Mutating a minibinder against a carrier domain-containing protein

The target was a carrier domain-containing protein from a Flavobacteriales bacterium.

Target sequence: MSLNEVTLRERVRAALAPRLAEMGLTQADVGDGMSLTQSGVLDSFALMELIGGLEQALGVELDFEAIEPERITTVKGLASAFAQALAA

Starting binder sequence: SPELRRLKRELREALKRLQELYRQLKEVKREIAEGGGPPSPEDQAKLEELRVQFRETFKRVMELDAQIKANQ

The predicted pose of the binder on its target:
Amino acid sequence: MSLNEVTLRERVRAALAPRLAEMGLTQADVGDGMSLTQSGVLDSFALMELIGGLEQALGVELDFEAIEPERITTVKGLASAFAQALAA
Amino acid sequence: SPELRRLKRELREALKRLQELYRQLKEVKREIAEGGGPPSPEDQAKLEELRVQFRETFKRVMELDAQIKANQ
Repeated sequence: MSLNEVTLRERVRAALAPRLAEMGLTQADVGDGMSLTQSGVLDSFALMELIGGLEQALGVELDFEAIEPERITTVKGLASAFAQALAA
Repeated sequence: SPELRRLKRELREALKRLQELYRQLKEVKREIAEGGGPPSPEDQAKLEELRVQFRETFKRVMELDAQIKANQ
């Protein structure tokens, strides 16, 4: 795995930390493949805000038309999507 | 199958709308930030309208994706 993907999973998890704290959850409660929206950790607007913050910090934009929808709902899927966007 | 083709067409259209709503939300937020003060009543109404539409469209995208996977 490239350095970018390992770092990107850590970035996504750091962005989740305030929400997890609000819910009384820890990082261990969130698997890399767990749906953040189906689990109730994020609603879709909160997911959009998380993606927007990552886009700004990383200097890239995701193309939702080009990404399988389920992919943007998980820690590993987001990290993979951003890694792919950074490599372009 | 005709049903699968219809679902895939609808998913493409929903994804286009989701992308456009996302772009509009970012634009409204940028305009509010550049204004420096609290959002105007017009900006607040626009933001709330877009948030509702985004949530509805996101739900539809995920429902269509699940239906397509169930048909494959």

All structures and binding effects described here were predicted by computation, not measured in a laboratory.

The first mutant put R55Y into the starting design, where the binder's Arg55 lay against target Phe45. Relative to the template, meaning the best design so far, the mutation was predicted to strongly disfavor complex formation. No reliable pose emerged, so the cause remained unclear.

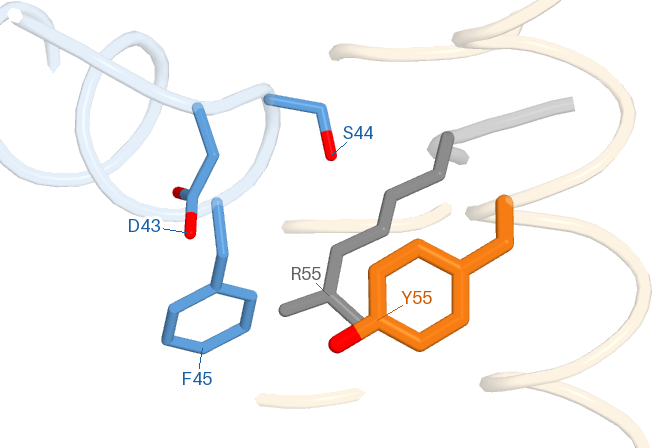
R55Y near target Asp43, Ser44 and Phe45, with the old side chain gray, the new one orange and target residues blue. The close-ups each come from a single predicted structure, whose polar contacts are dashed; the text follows the consensus of the predictions, so the two can differ.

Q19M replaced a glutamine that touched target Phe64 and hydrogen-bonded to its backbone. Predicted target engagement was reduced. The methionine met target Met48 and Ile51 instead, and the binder shifted, losing the salt bridge from its Lys26 to target Glu55. The backbone bond had probably helped hold the first helix in register.

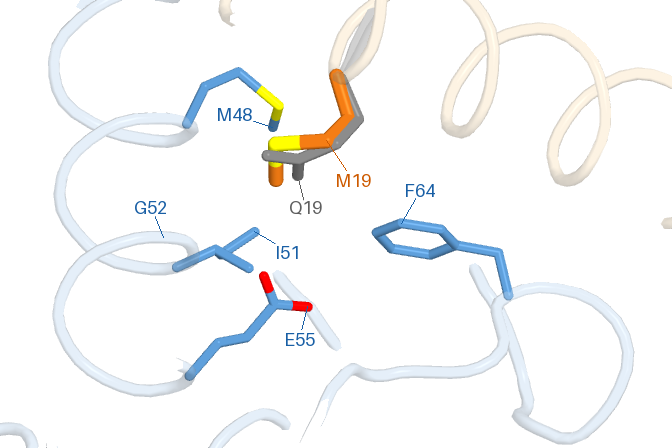
Q19M near target Met48, Ile51 and Phe64, with the old binder laid onto the new pose.

F54W enlarged a ring on the second helix that rested on target Ser44 and Met48. Swapped into the template, it greatly boosted modelled binding and was kept. Tryptophan retained those contacts, reached target Phe45 and Phe64, and hydrogen-bonded to the Ser44 backbone. Its broader ring likely filled this hydrophobic patch better, while supplying an NH donor that phenylalanine lacks.

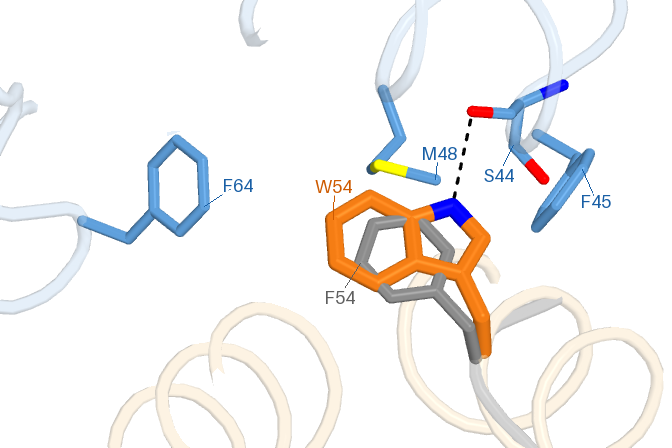
F54W with target Ser44, Phe45, Met48 and Phe64.

D65L removed an aspartate that touched target Pro69 and sat near the like charges of Glu68 and Glu70. Put simply, the mutant was predicted to stick far less tightly. Leucine contacted target Pro69 and Glu70, but losses elsewhere included the bridge from binder Lys69 to target Glu68. A greasy side chain may have suited this acidic edge poorly.

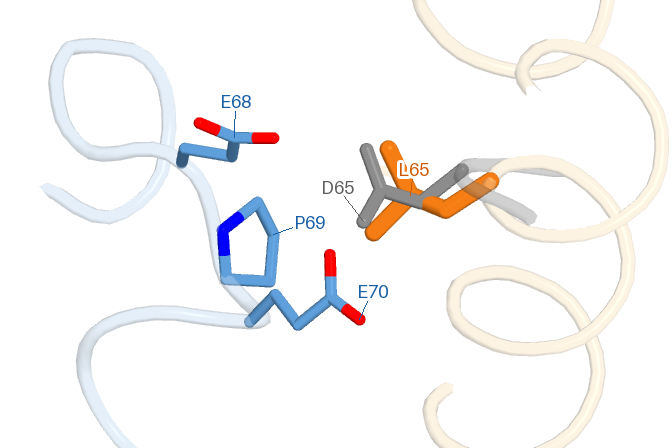
D65L with target Glu68, Pro69 and Glu70.

L15K placed a charge where the binder's leucine leaned on target Glu65. Computed binding strength persisted at about the same level, and the template stayed unchanged. Lysine kept the contact and hydrogen-bonded to the backbones of target Glu65 and Ile67, gains perhaps offset by the cost of shedding water.

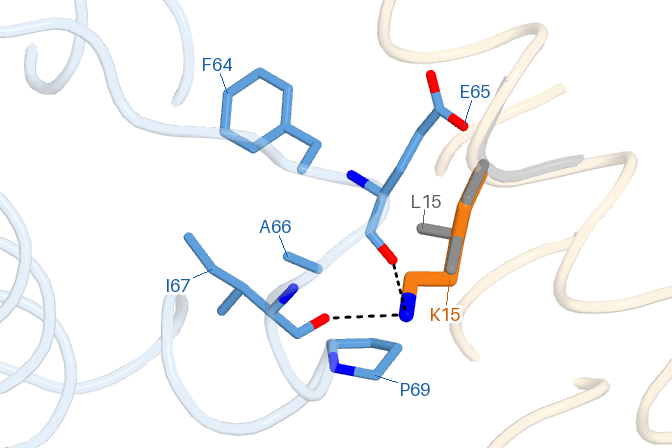
L15K with target Glu65, Ile67 and their neighbors.

K16L changed the adjacent lysine, which also touched target Glu65. Relative to the template, it seemed to strongly disfavor the modelled complex. Leucine still reached Glu65, suggesting that the positive charge near this acid had mattered more than the contact itself.

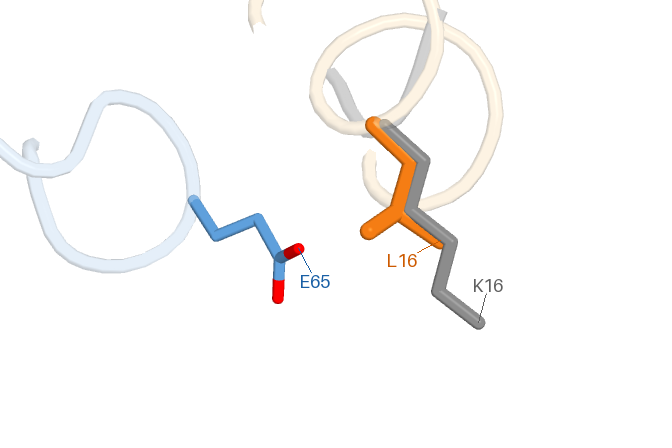
K16L beside target Glu65.

K26M and V61T came together. Binder Lys26 had formed salt bridges with target Glu55 and Glu61, while binder Val61 had rested on target Pro69. Predicted engagement fell sharply. The mutant could not be placed with confidence; losing the bridges was a plausible cause, but the two mutations were not separated.

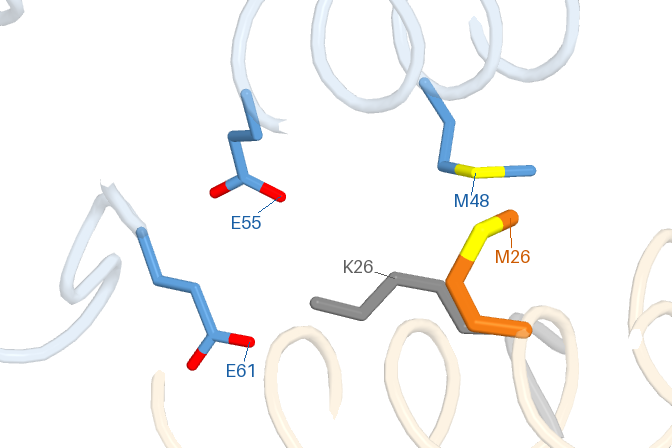
K26M near target Met48, Glu55 and Glu61, with the mutant laid onto the earlier design's pose.

Another pair combined L11I, at a leucine that only grazed target Pro69, with F58Y, at a ring lying against target Thr37, Ser44 and Leu47. Swapped into the template, they severely impaired predicted binding. The isoleucine still just brushed Pro69, and the tyrosine lost Thr37. These small differences did not readily explain so large a drop.

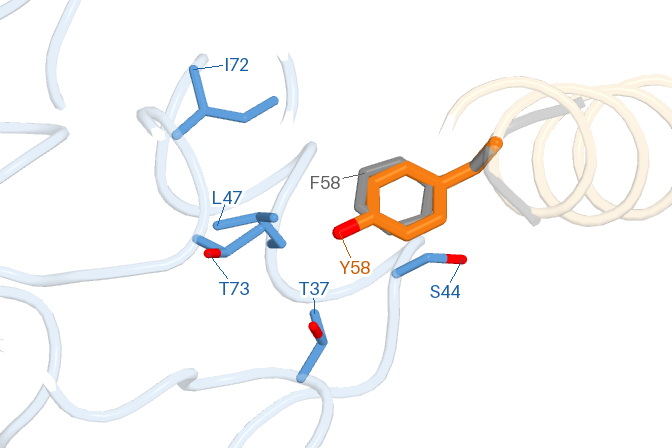
F58Y with target Thr37, Ser44 and Leu47.

K26N altered only the lysine that bridged to target Glu55 and Glu61. This binder was expected to hold on much less tightly. Asparagine, short and neutral, found no lasting contact, supporting the idea that this position needed reach and positive charge.

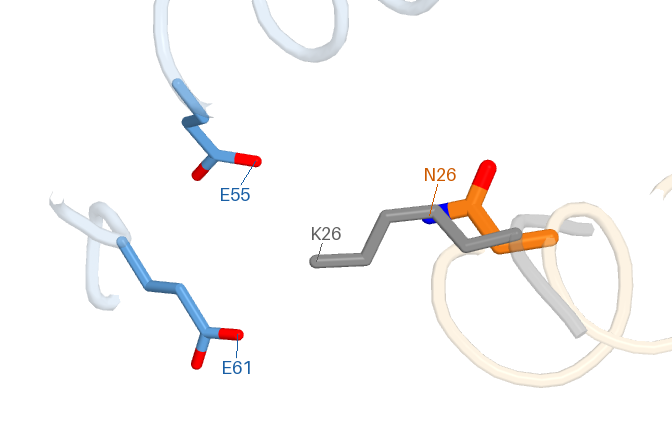
K26N with target Glu55 and Glu61.

W54R replaced the tryptophan nestled among target Ser44, Phe45, Met48 and Phe64. Computed binding strength shrank greatly. No dependable pose was found, and a charged group was presumably a poor substitute for a broad ring in such hydrophobic surroundings.

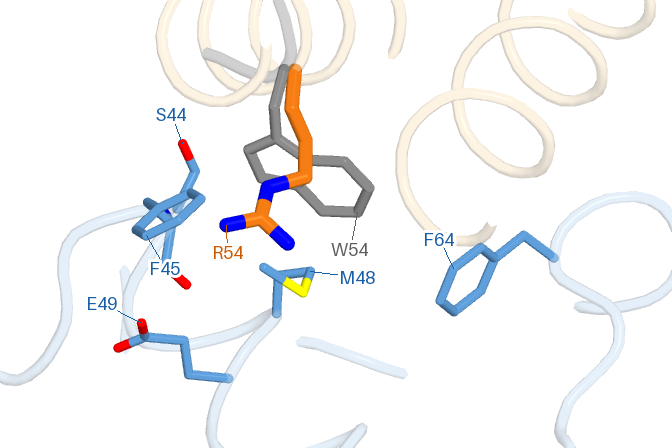
W54R near target Ser44, Phe45, Met48 and Phe64, with the mutant laid onto the earlier design's pose.

K16I returned to the lysine lying against target Glu65. Compared with the template, complex formation was predicted to be much less favorable. Isoleucine preserved the contact, as leucine had, which again pointed to the lost charge.

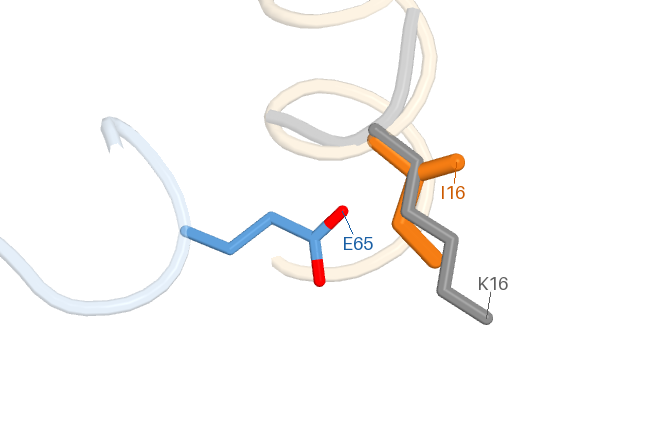
K16I beside target Glu65.

L11F and Y22F were introduced together. Binder Leu11 had skimmed target Pro69, while binder Tyr22 had touched target Met48, Glu55 and Phe64 and hydrogen-bonded to Glu55 and the Gly52 backbone. Modelled engagement was greatly reduced. Binder Phe11 settled onto Pro69, and binder Phe22 added target Ile51 but made no hydrogen bonds. The missing hydroxyl was a likely cause, though neither mutation was isolated.

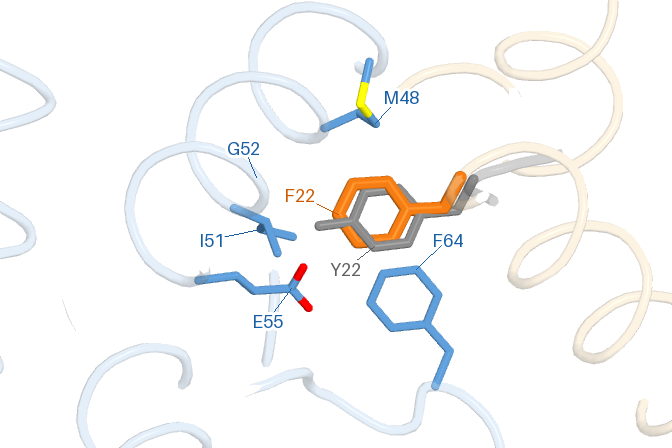
Y22F with target Met48, Ile51, Gly52, Glu55 and Phe64.

K29M exchanged a lysine that formed a salt bridge with target Glu49. In the template, this change boosted predicted binding, and it was carried forward alongside F54W. Methionine gave up the bridge and lay against target Met48. Extending the hydrophobic contact was apparently worth more than this particular charge pair.

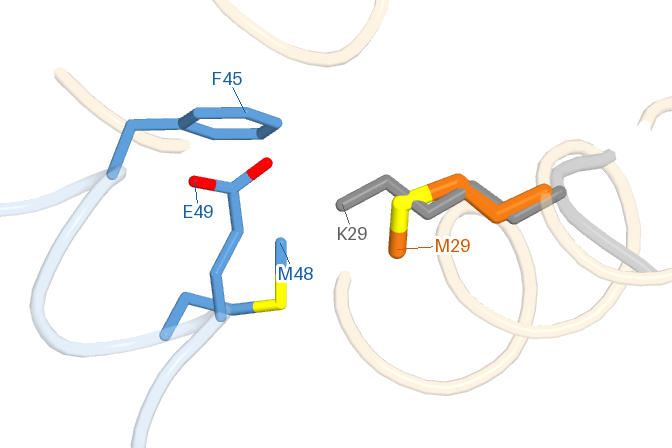
K29M with target Phe45, Met48 and Glu49.

R51W replaced an arginine resting on target Phe45. The mutant was predicted to stick far more loosely. The new tryptophan touched Phe45, but binder Trp54 no longer did, so the two bulky rings may have competed for the same surface.

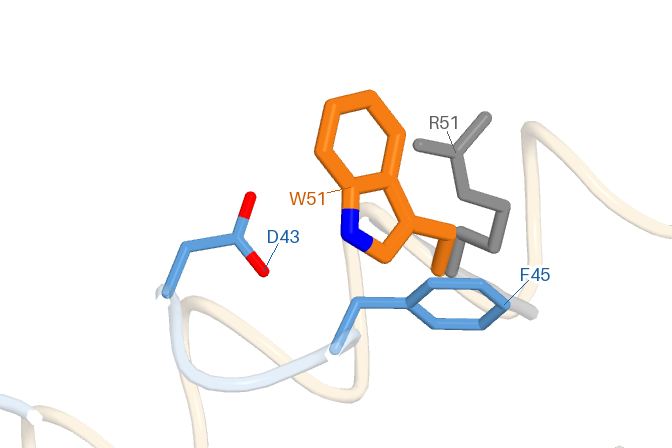
R51W with target Asp43 and Phe45.

F58Y was then tried alone, at the ring contacting target Thr37, Ser44 and Leu47. Expected binding strength held roughly steady, and the template kept phenylalanine. Tyrosine preserved these contacts and added a hydrogen bond to Thr37, with no evident benefit. This cast suspicion on L11I, or the combination, in the earlier pair, although the template had since changed.

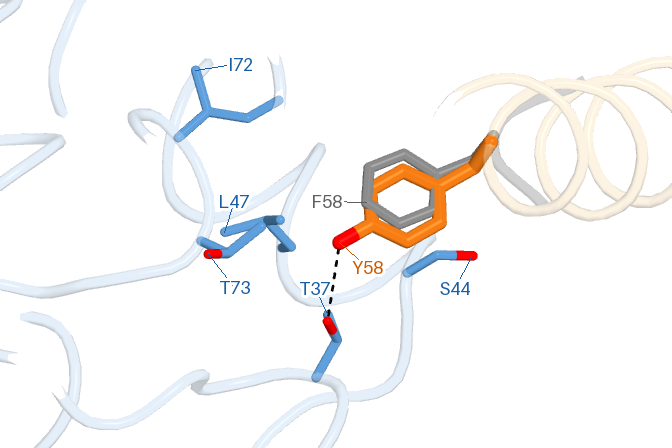
F58Y with target Thr37, Ser44 and Leu47.

Y22M removed the tyrosine that lay on target Met48 and Phe64 and hydrogen-bonded to Gly52 and Glu55. Relative to the template, it strongly disfavored complex formation in the prediction. Methionine kept much of the packing but lost the hydrogen bonds, while binder Leu25 lost target Phe45 and binder Met29 lost target Met48. As with Y22F, hydrophobic contact alone seemed insufficient.

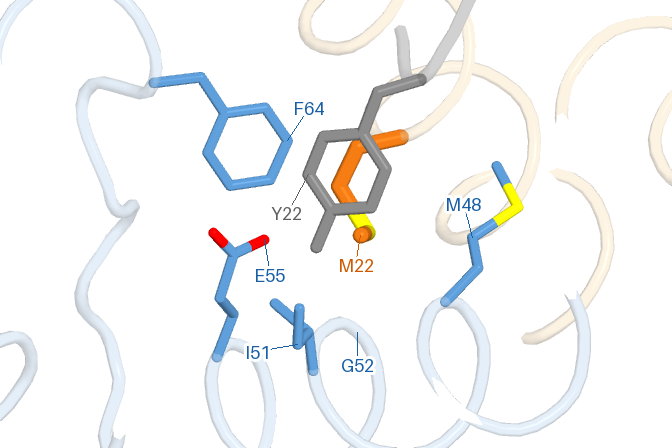
Y22M with target Met48, Ile51, Gly52, Glu55 and Phe64.

D65S revisited the aspartate on target Pro69, close to Glu68 and Glu70. Predicted engagement was comparable to that of the template, which was retained. Serine kept Pro69 and hydrogen-bonded to Glu70, while binder Leu11 lost touch with Pro69. A small polar residue seemed acceptable here, but removing the like charge brought no clear gain.

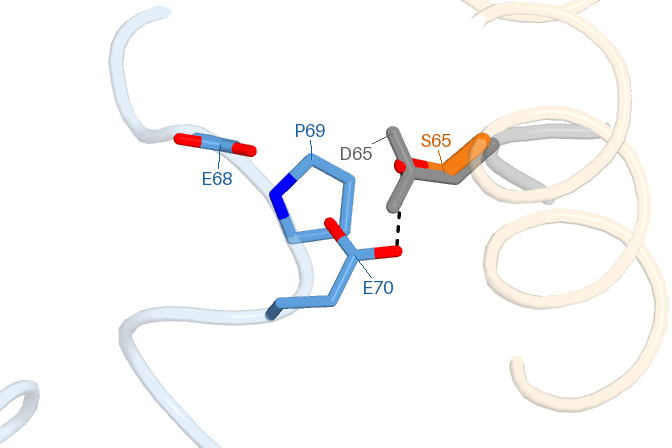
D65S with target Glu68, Pro69 and Glu70.

L15H changed a leucine that, in this template, touched target Glu65 and Pro69. The swap badly impaired computed binding. Histidine touched the same residues, so the contacts left the loss unexplained.

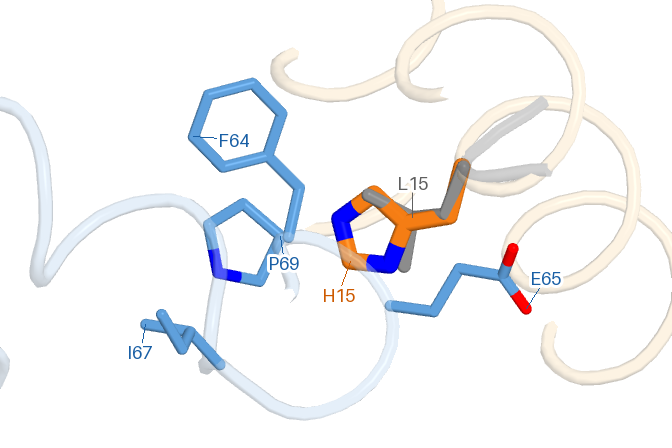
L15H with target Phe64, Glu65, Ile67 and Pro69.

R55M was combined with D65S. Binder Arg55 by now only brushed target Ser44, and binder Asp65 still sat on target Pro69 near Glu68 and Glu70. Together the mutations were predicted to make the binder stick more tightly, and both were kept. The methionine lay against target Asp43 and Phe45, binder Met29 also reached Phe45, and the serine hydrogen-bonded to Glu70. Since D65S alone had changed little, R55M probably supplied the gain, by itself or in concert with the serine. Its flexible chain may have fitted where the rigid tyrosine of R55Y had not.

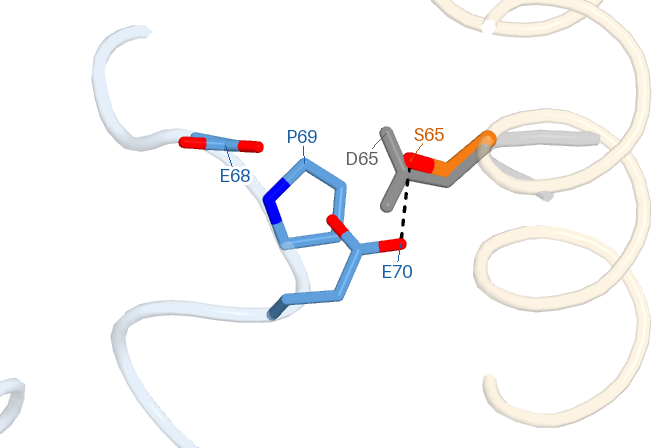
D65S in the double mutant, with target Glu68, Pro69 and Glu70.

This mutant was the best design overall. It carried K29M, F54W, R55M and D65S, had a confidently modelled interface, and was predicted to bind far better than the starting design.

Final binder sequence: SPELRRLKRELREALKRLQELYRQLKEVMREIAEGGGPPSPEDQAKLEELRVQWMETFKRVMELSAQIKANQ

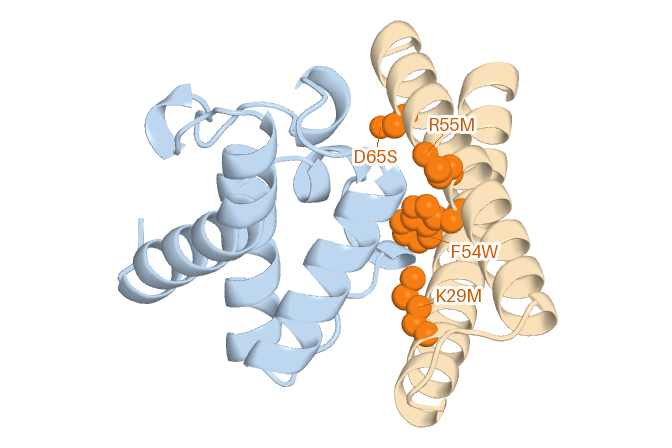
The whole final complex, with the target pale blue, the binder pale orange and side chains that differ from the start as orange spheres.

The predictions favored a binder that covered the target's hydrophobic patch of Phe45, Met48 and Phe64, using tryptophan at binder position 54 and flexible methionines at 29 and 55. Around that patch they favored specific polar partners on the binder: Gln19 for the backbone of target Phe64, Tyr22 for target Gly52 and Glu55, Lys26 for target Glu55 and Glu61, and Lys16 beside target Glu65. There was some latitude at binder position 15 (leucine or lysine), 58 (phenylalanine or tyrosine) and 65 (aspartate or serine).

The predictions argued against neutralizing binder Lys16 or Lys26, giving up the hydrogen bonds at 19 or 22, and placing arginine at 54, leucine at 65 or histidine at 15. They also disfavored extra bulky rings at binder positions 51 and 55. Added hydrophobicity appeared to help only where it fitted the target's hydrophobic patch and spared the key polar contacts around it.